Scientist: One aspartate stands out on this target, an acid on a strand whose neighbours at the site are mostly aromatic, aliphatic or polar. The protein is a DUF4279 domain-containing protein from Bacillota, and the binder is a nanobody.

Target sequence: MSISKIRIDFWLTGDLFEADEVSEILQIEPTKFKRKEEYPLPQTALTSWKLSTKKEECKAVCWQFEKLINLLKGKEGLIIELCEQYELTASFTVVVEMEAGNGPELVLTKDIILFIAAINAEVGFDLYID
Starting nanobody: QVQLVESGGGLVQAGGSLRLSCAASGRTFGIVAMGWFRQAPGKEREFVAVVFWSDDSTDYAHSVKGRFTISRDNAKNTVYLQMNSLKPEDTAVYYCAVARRGPAGPPDYYWGQGTQVTVSS

Predicted starting complex, target first:
């Protein structure tokens, strides 16, 4: 039986902002940034600043969340300020690759929930089940 | 994760008409827009037309406005491109595209394999 593979993406997305400015303010180099103008049809797109974990075999989503939270901890006020200044949305995507009936522990601990709420973020789950 | 199948291309005389269709299958939840792009030999892929899922509004490249009409099938994830008053300049491979939003983050684009449209003078 294969172990599930998990990646978690933290996103700051919006219409018009400079992703490099976000990196400078947060003092974090993103995994990827992309301007809406780089998409084939910019009016359907968003400018994005992404910080991701490496996709790894993992039995629990909270272990991957802790990696991101450790990088973001202490920057909650800056994230809120950026979102207000540039009208950004903060969000997490939990990407899981699993076999049917053999998934990881999907527990968001109290500390993880409190962090997500502190930055006014949403969490979405993207499940790829074989 | 989304598969797109184009059809309806072919050879047509200038002034003629063709109707392209594109059907999306697979993970089709979260479609934001579907549309058409085209690429002539030696040129970059360019926008042709788009329809937005939220309100069925449409937009067109200047070069095709008034001649091309994009529409969608309400019952299926399918779009059509009605191409009238075709010109030799319209000769290109026409690609269907879909913008699909996942649970978070910006939308991703998915592309079809393309269908050749050739307009003879």
């Amino acid at each position: 039986m294969s172990i599930s593979k998990i990646r978690i993406d933290f996103w700051l997305t919006g219409d018009l902002f400079e992703a490099d400015e976000v990196s400078e303010i947060l003092q974090i180099e993103p995994t990827k940034f992309k301007r809406k103008e780089e998409y084939p049809l910019p009016q359907t797109a968003l400018t994005s600043w992404k910080l991701s974990t490496k996709k790894e075999e993992c039995k629990a989503v909270c272990w991957q969340f802790e990696k991101l939270i450790n990088l973001l901890k202490g920057k909650e006020g800056l994230i809120i300020e950026l979102c207000e200044q540039y009208e950004l949305t903060a969000s997490f995507t939990v990407v899981v690759e699993m076999e049917a009936g053999n998934g990881p522990e999907l527990v968001l601990t109290k500390d993880i929930i409190l962090f997500i709420a502190a930055i006014n973020a949403e969490v979405g789950f993207d499940l790829y089940i074989d | 994760q989304v598969q797109l199948v184009e059809s309806g291309g072919g050879l047509v005389q200038a002034g003629g008409s063709l109707r392209l269709s594109c059907a999306a299958s697979g993970r089709t939840f979260g479609i934001v827009a579907m549309g058409w792009f085209r690429q002539a030999p030696g040129k970059e892929r360019e926008f042709v037309a788009v329809v937005f899922w939220s309100d069925d509004s449409t937009d067109y490249a200047h070069s095709v406005k008034g001649r091309f009409t994009i529409s969608r099938d309400n019952a299926k994830n399918t779009v059509y491109l009605q191409m009238n008053s075709l010109k030799p300049e319209d000769t290109a491979v026409y690609y269907c595209a879909v913008a699909r939003r996942g649970p978070a983050g910006p939308p991703d684009y998915y592309w079809g394999q393309g269908t050749q449209v050739t307009v003879s003078s």

That aspartate is D126, numbering each chain sequentially. What meets it?

Colleague: In the starting model, the binder's R27, in CDR1, forms a salt bridge with target D126 and lies on target Y128. CDR3 covers much of the rest. Its P103 rests on G124, F125 and D126, P106 on W11, Y39 and S48, and P107 on A45. Its Y109 covers Y39, P40 and L41, and its side chain hydrogen-bonds to T44 and to the backbone of L41. In CDR2, V50 touches L41 and F52 sits on Q43 and T44. Framework residues F37, F47 and W111 line P40 and L41. All of this, structures and outcomes alike, is computed; no assay stands behind it.

Scientist: Would you expect A33S/Y109I to help this binder engage the target?

Colleague: No, it is predicted to hinder engagement badly. A33, in CDR1, only grazes target T44, while Y109 has the broad contacts I described. The variant has no reliably modelled position, so its new contacts can't be read. Isoleucine has no aromatic ring to lay over Y39 and P40, which may be the problem, but the two mutations aren't separated. The parent sequence stays as it was.

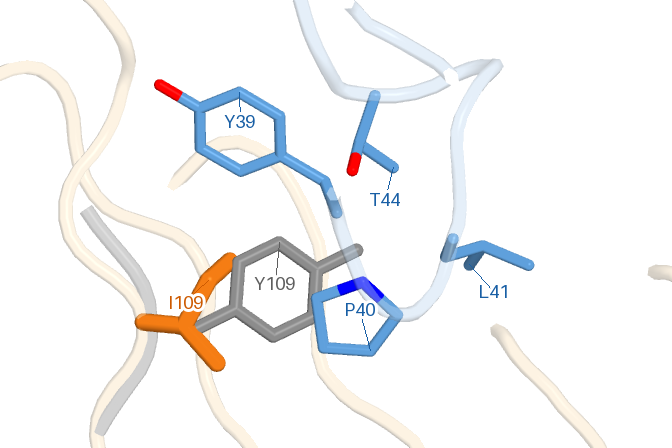
Close-up of Y109I laid onto the earlier design's pose, with the old side chain gray, the new one orange and target residues Y39, P40, L41 and T44 blue. Each close-up shows one of several predicted models, with close polar atoms joined by dashes; a bond that most other predictions lack is treated as absent in the text.

Scientist: Is complex formation favoured or disfavoured by G105V/Y109E?

Colleague: Strongly disfavoured, by prediction. G105, in CDR3, lightly touches target W11, T13 and S91. Again the model can't place the variant dependably. Glutamate also lacks the ring, a likely handicap at 109, though G105V may share the blame. The parent sequence is unchanged.

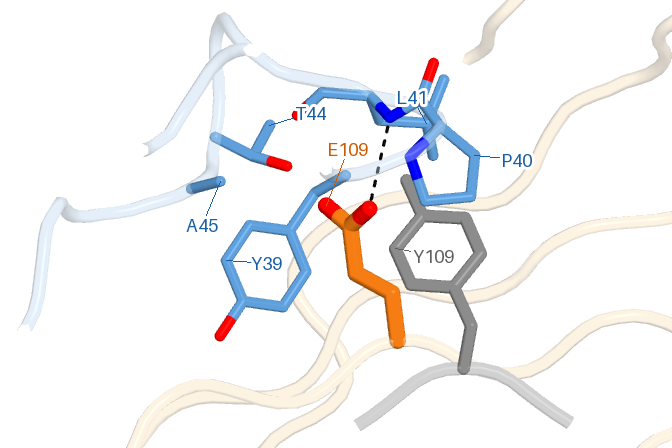
Close-up of Y109E, with target residues Y39, P40, L41, T44 and A45.

Scientist: If the A104P variant were made, would it lose grip on the target?

Colleague: No, its predicted grip stays about the same. A104, in CDR3, makes only slight contact with target W11, S91, F92 and T93. P104 rests on S91 and G124, and its backbone hydrogen-bonds to T93, but neighbouring P107 loses A45. Gain and loss may roughly cancel. The mutation isn't carried forward.

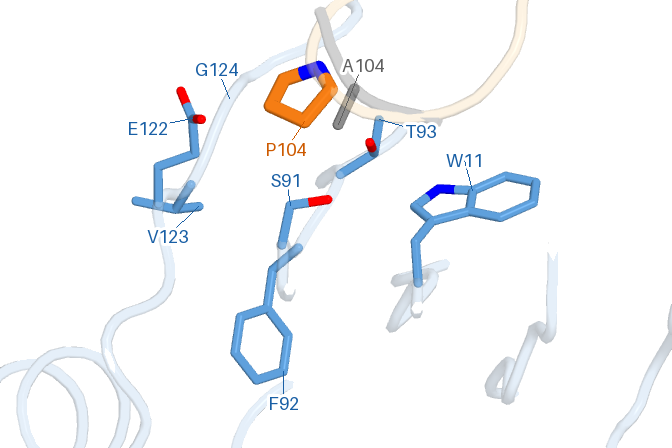
Close-up of A104P, with target residues W11, S91, F92, T93, E122, V123 and G124.

Scientist: True or false: with P103E/P106H, the binder no longer binds the target as well as the parent sequence.

Colleague: True; it is predicted to bind far less well. These CDR3 prolines cover G124, F125 and D126 from position 103, and W11, Y39 and S48 from position 106. No dependable placement emerges for their replacements. A glutamate at 103 would probably be repelled by D126, but the pair can't tell us how much each mutation matters. The parent sequence stands.

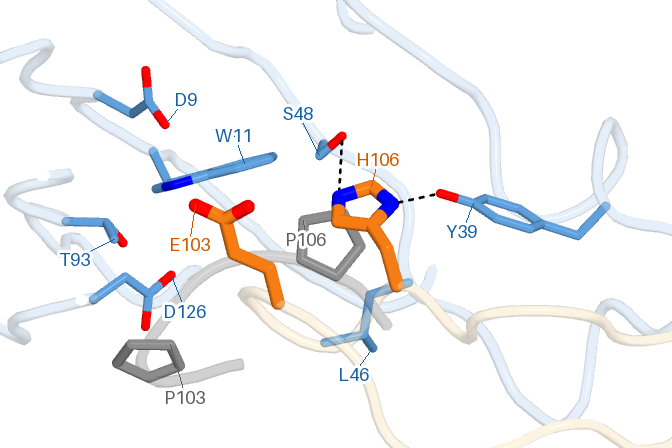
Close-up of P106H and P103E, with target residues D9, W11, Y39, L46, S48, T93 and D126.

Scientist: Does the F29D variant outperform the parent sequence at binding?

Colleague: Yes, it is predicted to outperform it. Yet position 29, in CDR1, has no steady target contact either as phenylalanine or as aspartate, so the contacts don't explain the gain. F29D joins the parent sequence.

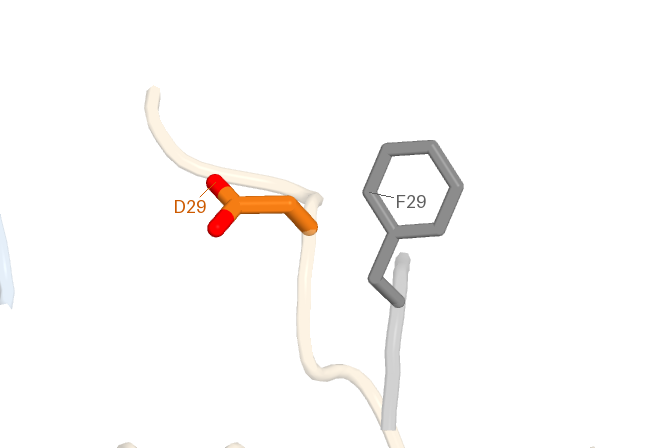
Close-up of F29D, with no target residue close enough to be drawn.

Scientist: Tell me whether R100E leaves the binder binding the target better or worse than that new parent.

Colleague: Worse, by prediction. In the parent sequence, R100 in CDR3 forms a salt bridge with target D126 and a hydrogen bond to Y128. E100 has no steady contact with the target. Losing the positive charge that pairs with D126 is the likely cause, and here a single mutation carries the whole effect. R100 stays.

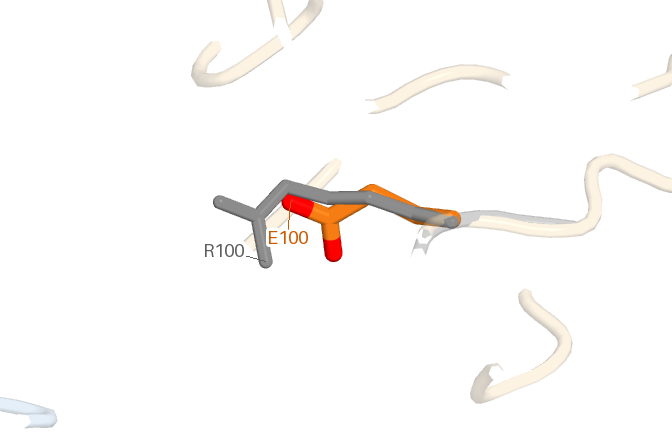
Close-up of R100E, with the old binder laid onto the new pose and no target residue close enough to be drawn.

Scientist: Would you expect F52E/G105D to help this binder engage the target?

Colleague: No, it should hinder engagement severely, according to the predictions. F52 rests on Q43 and T44, whereas E52 just brushes T44. D105 does gain contact and hydrogen bonds with W11 and T93, but it sits near two target acids, D9 and D126. Nearby, A104 gains a backbone hydrogen bond to S91 and P106 reaches T13, while P103 loses T93, P106 loses Y39 and P107 loses T44. A side chain where glycine had none may be shifting the loop, though F52E could contribute. Neither mutation is kept.

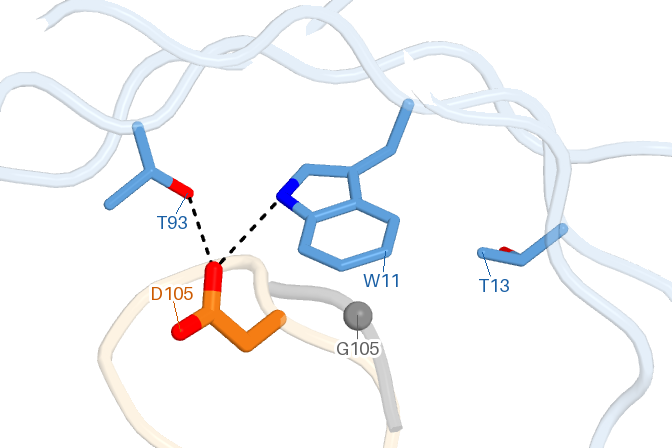
Close-up of G105D, with target residues W11, T13 and T93.

Scientist: Is complex formation favoured or disfavoured by G105N on its own?

Colleague: Strongly disfavoured, again as a prediction. The glycine's light contact with W11 and T13 gives way to an asparagine the model can't place with confidence. This mutation is alone and uncharged, so charge isn't needed to cause trouble at 105; added size is the simpler guess. G105 remains.

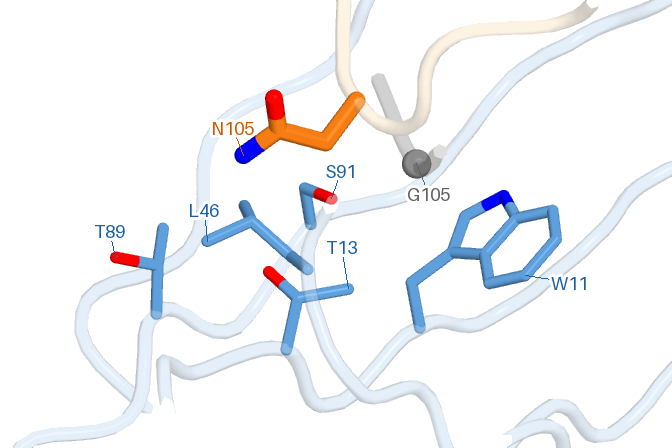
Close-up of G105N, with target residues W11, T13, L46, T89 and S91.

Scientist: If the R100W/Y109D variant were made, would it lose grip on the target?

Colleague: Yes, its grip is predicted to loosen. W100 has no steady contact, so the salt bridge to D126 and the bond to Y128 go. D109 gains a salt bridge with target K34 and still touches Y39 and P40, but gives up L41 and T44. Elsewhere P106 gains T13, while R27 loses its bond to the L127 backbone, F47 loses L41 and P103 loses T93. The new charge pair probably doesn't repay what is lost, but the shares can't be divided. The parent sequence holds.

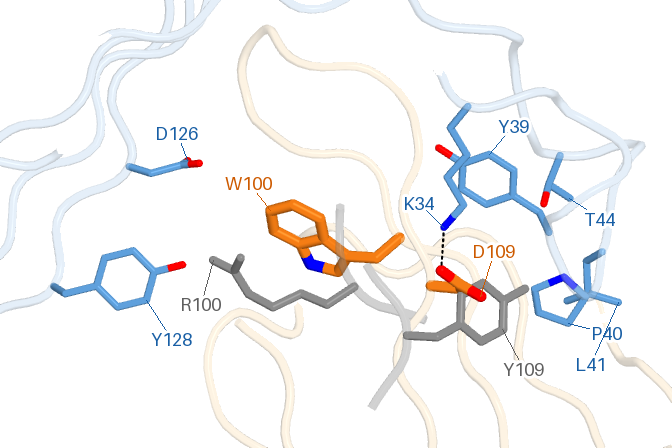
Close-up of Y109D and R100W, with target residues K34, Y39, P40, L41, T44, D126 and Y128.

Scientist: True or false: with P107S, the binder no longer binds the target as well as the parent sequence.

Colleague: True; the predicted loss is large. P107 nestles on T44 and A45. S107 instead makes a backbone hydrogen bond to Y39 and a side-chain bond to the backbone of T44, and P106 loses Y39. A polar side chain is probably a poor substitute for proline's nonpolar surface here. P107 stays.

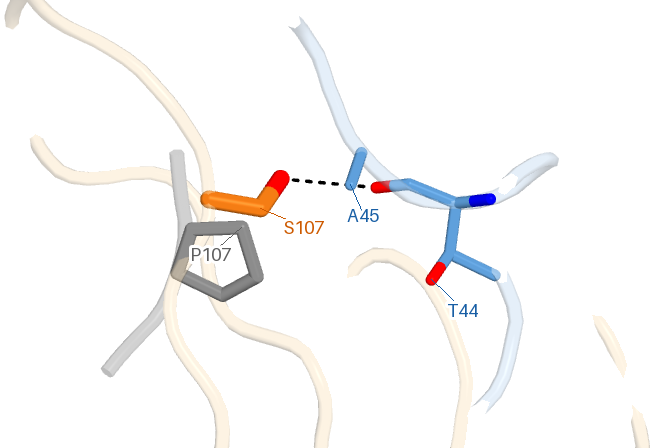
Close-up of P107S, with target residues T44 and A45.

Scientist: Does the F52N/P107E variant outperform the parent sequence?

Colleague: No, it is predicted to underperform. N52 merely skims L41 and T44. E107 touches Y39 and A45, and its backbone bonds to Y39. There are other gains: backbone bonds from P103 to T93 and from A104 to S91, and P106 on T13. Against them, P103 no longer rests on T93, P106 leaves Y39, and Y109 loses its bond to T44. Swapping two nonpolar side chains for polar ones likely costs more than it brings, with the split unknown. Nothing carries over.

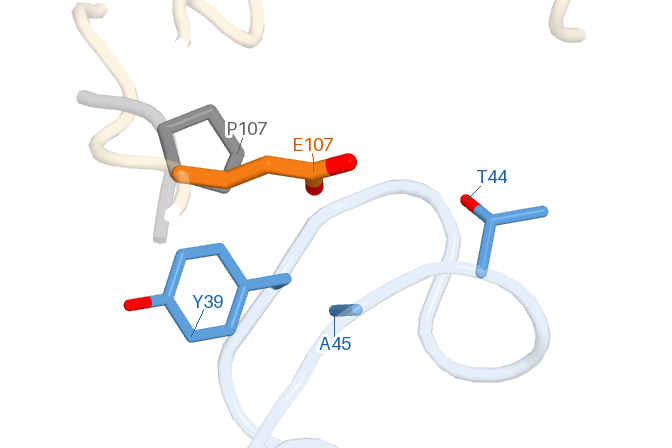
Close-up of P107E, with target residues Y39, T44 and A45.

Scientist: Tell me whether R27K/Y109W leaves the binder binding the target better or worse.

Colleague: Better, by prediction. K27 keeps every contact R27 had: the salt bridge with D126, the bond to the L127 backbone and the packing on Y128. W109 still covers Y39, P40 and L41 but gives up the hydrogen bonds to T44 and the L41 backbone. P103 and A104 gain backbone bonds to T93 and S91, and P106 gains T13; Q1 loses Y128, F52 loses Q43 and P103 stops packing on T93. Keeping a positive charge and an aromatic ring may be why the swaps are tolerated, but the contacts don't clearly explain an improvement. Both mutations enter the parent sequence.

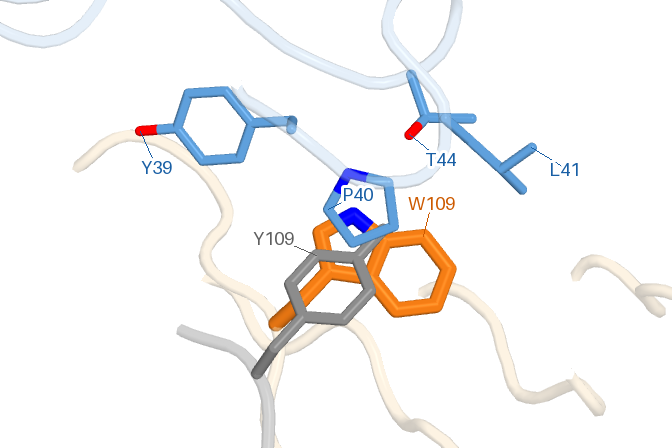
Close-up of Y109W, with target residues Y39, P40, L41 and T44.

Scientist: Would you expect A104F/W109Y, which puts the tyrosine back, to help this binder engage the target?

Colleague: Yes, it is expected to help. A104 had only a backbone bond to S91; F104 spreads over S91, E122, V123 and G124. Y109 regains its bonds to T44 and the L41 backbone, while keeping Y39 and P40. Q1 returns to Y128, F52 to Q43, and R100 bonds to Y128 again. The costs are P103's backbone bond to T93, P106's contact with T13 and a salt bridge between the binder's D108 and target K34. Phenylalanine's larger surface probably contributes, but W109Y came with it. Both are carried forward.

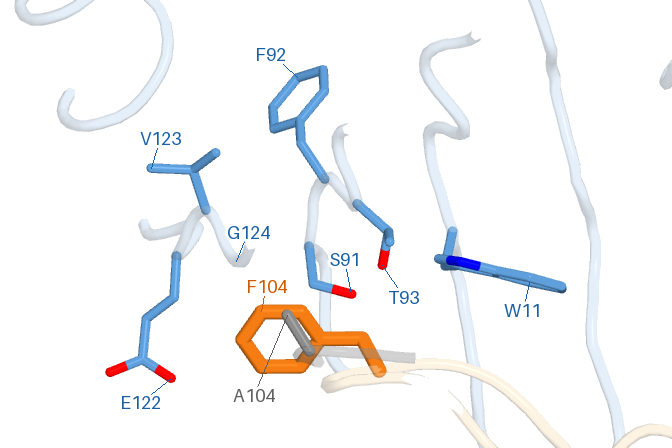
Close-up of A104F, with target residues W11, S91, F92, T93, E122, V123 and G124.

Scientist: Is complex formation favoured or disfavoured by P107Q/Y109W?

Colleague: Disfavoured, the predictions say. Q107 bonds to the T44 backbone but loses the packing on T44 and A45. W109 rests on P40 and L41, without Y39 or the tyrosine's hydrogen bonds. F52 also loses Q43, and R100 loses Y128. Lost nonpolar contact at 107 is a plausible cause, though this pair doesn't isolate it. The parent sequence is kept.

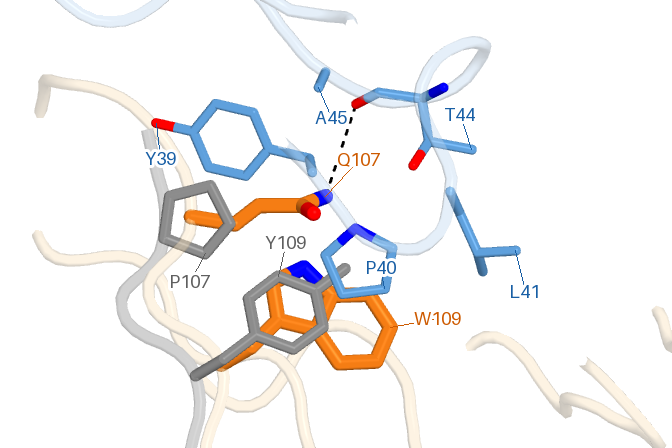
Close-up of Y109W and P107Q, with target residues Y39, P40, L41, T44 and A45.

Scientist: If P107Q were made alone, would the binder lose grip on the target?

Colleague: Yes, its predicted grip loosens greatly. The model finds no trustworthy position for Q107, so its contacts can't be compared. Still, this mutation alone is enough to do harm, and, as with serine, polarity in place of proline is the likely fault. P107 remains.

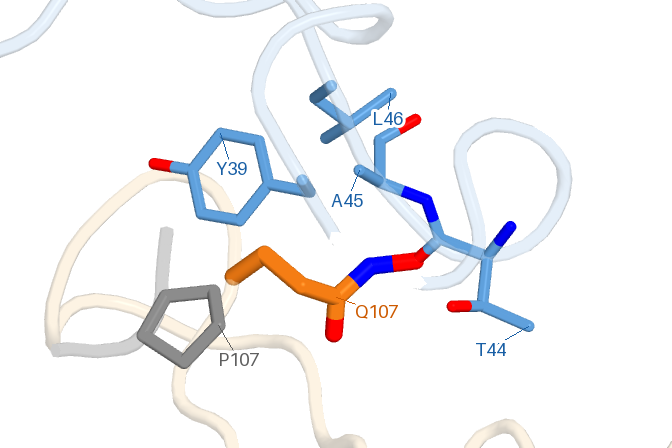
Close-up of P107Q, with target residues Y39, T44, A45 and L46.

Scientist: So which design is the overall best?

Colleague: The one carrying R27K/F29D/A104F, with Y109 as it was at the start. It is predicted to bind far better than the starting nanobody, through a confidently modelled interface.

Best design: QVQLVESGGGLVQAGGSLRLSCAASGKTDGIVAMGWFRQAPGKEREFVAVVFWSDDSTDYAHSVKGRFTISRDNAKNTVYLQMNSLKPEDTAVYYCAVARRGPFGPPDYYWGQGTQVTVSS

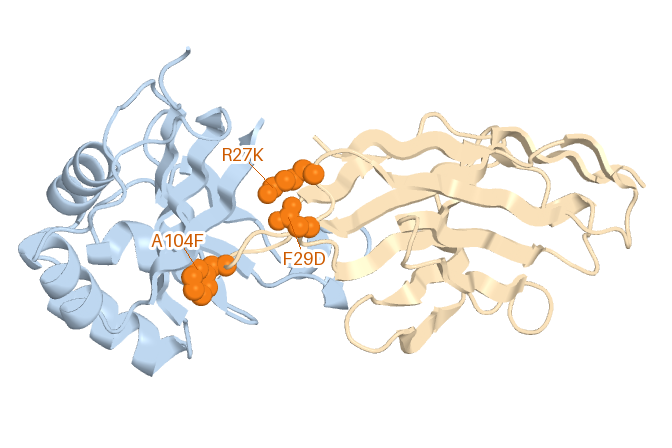
The whole final complex, with the target pale blue, the binder pale orange and the side chains that differ from the start shown as orange spheres.

Scientist: What does this target want from a binder, then?

Colleague: The predictions favor positive charge facing D126. R100 is the firmer case, since R100E alone hurts; at 27, lysine keeps arginine's contacts. Acids near D126 look risky at 100, and perhaps at 103 and 105, yet D29 lies close to it in the final model and was favoured, for reasons the contacts don't show.

Position 109 wants an aromatic ring against Y39 and P40. Tyrosine and tryptophan both appear in improved designs, while isoleucine, glutamate and aspartate appear only in weakened ones, always alongside another mutation. Keep proline at 107, against T44 and A45: serine or glutamine alone is badly predicted. Keep glycine at 105, where asparagine alone is enough to do harm.

More tentatively, a large aromatic at 104 suits the strand surface around S91 and V123, prolines suit 103 and 106, and phenylalanine suits 52, over Q43. Those four rest on paired mutations. Above all, avoid trading nonpolar contact for a new hydrogen bond or salt bridge and assuming the exchange is even; here, it seldom looks that way.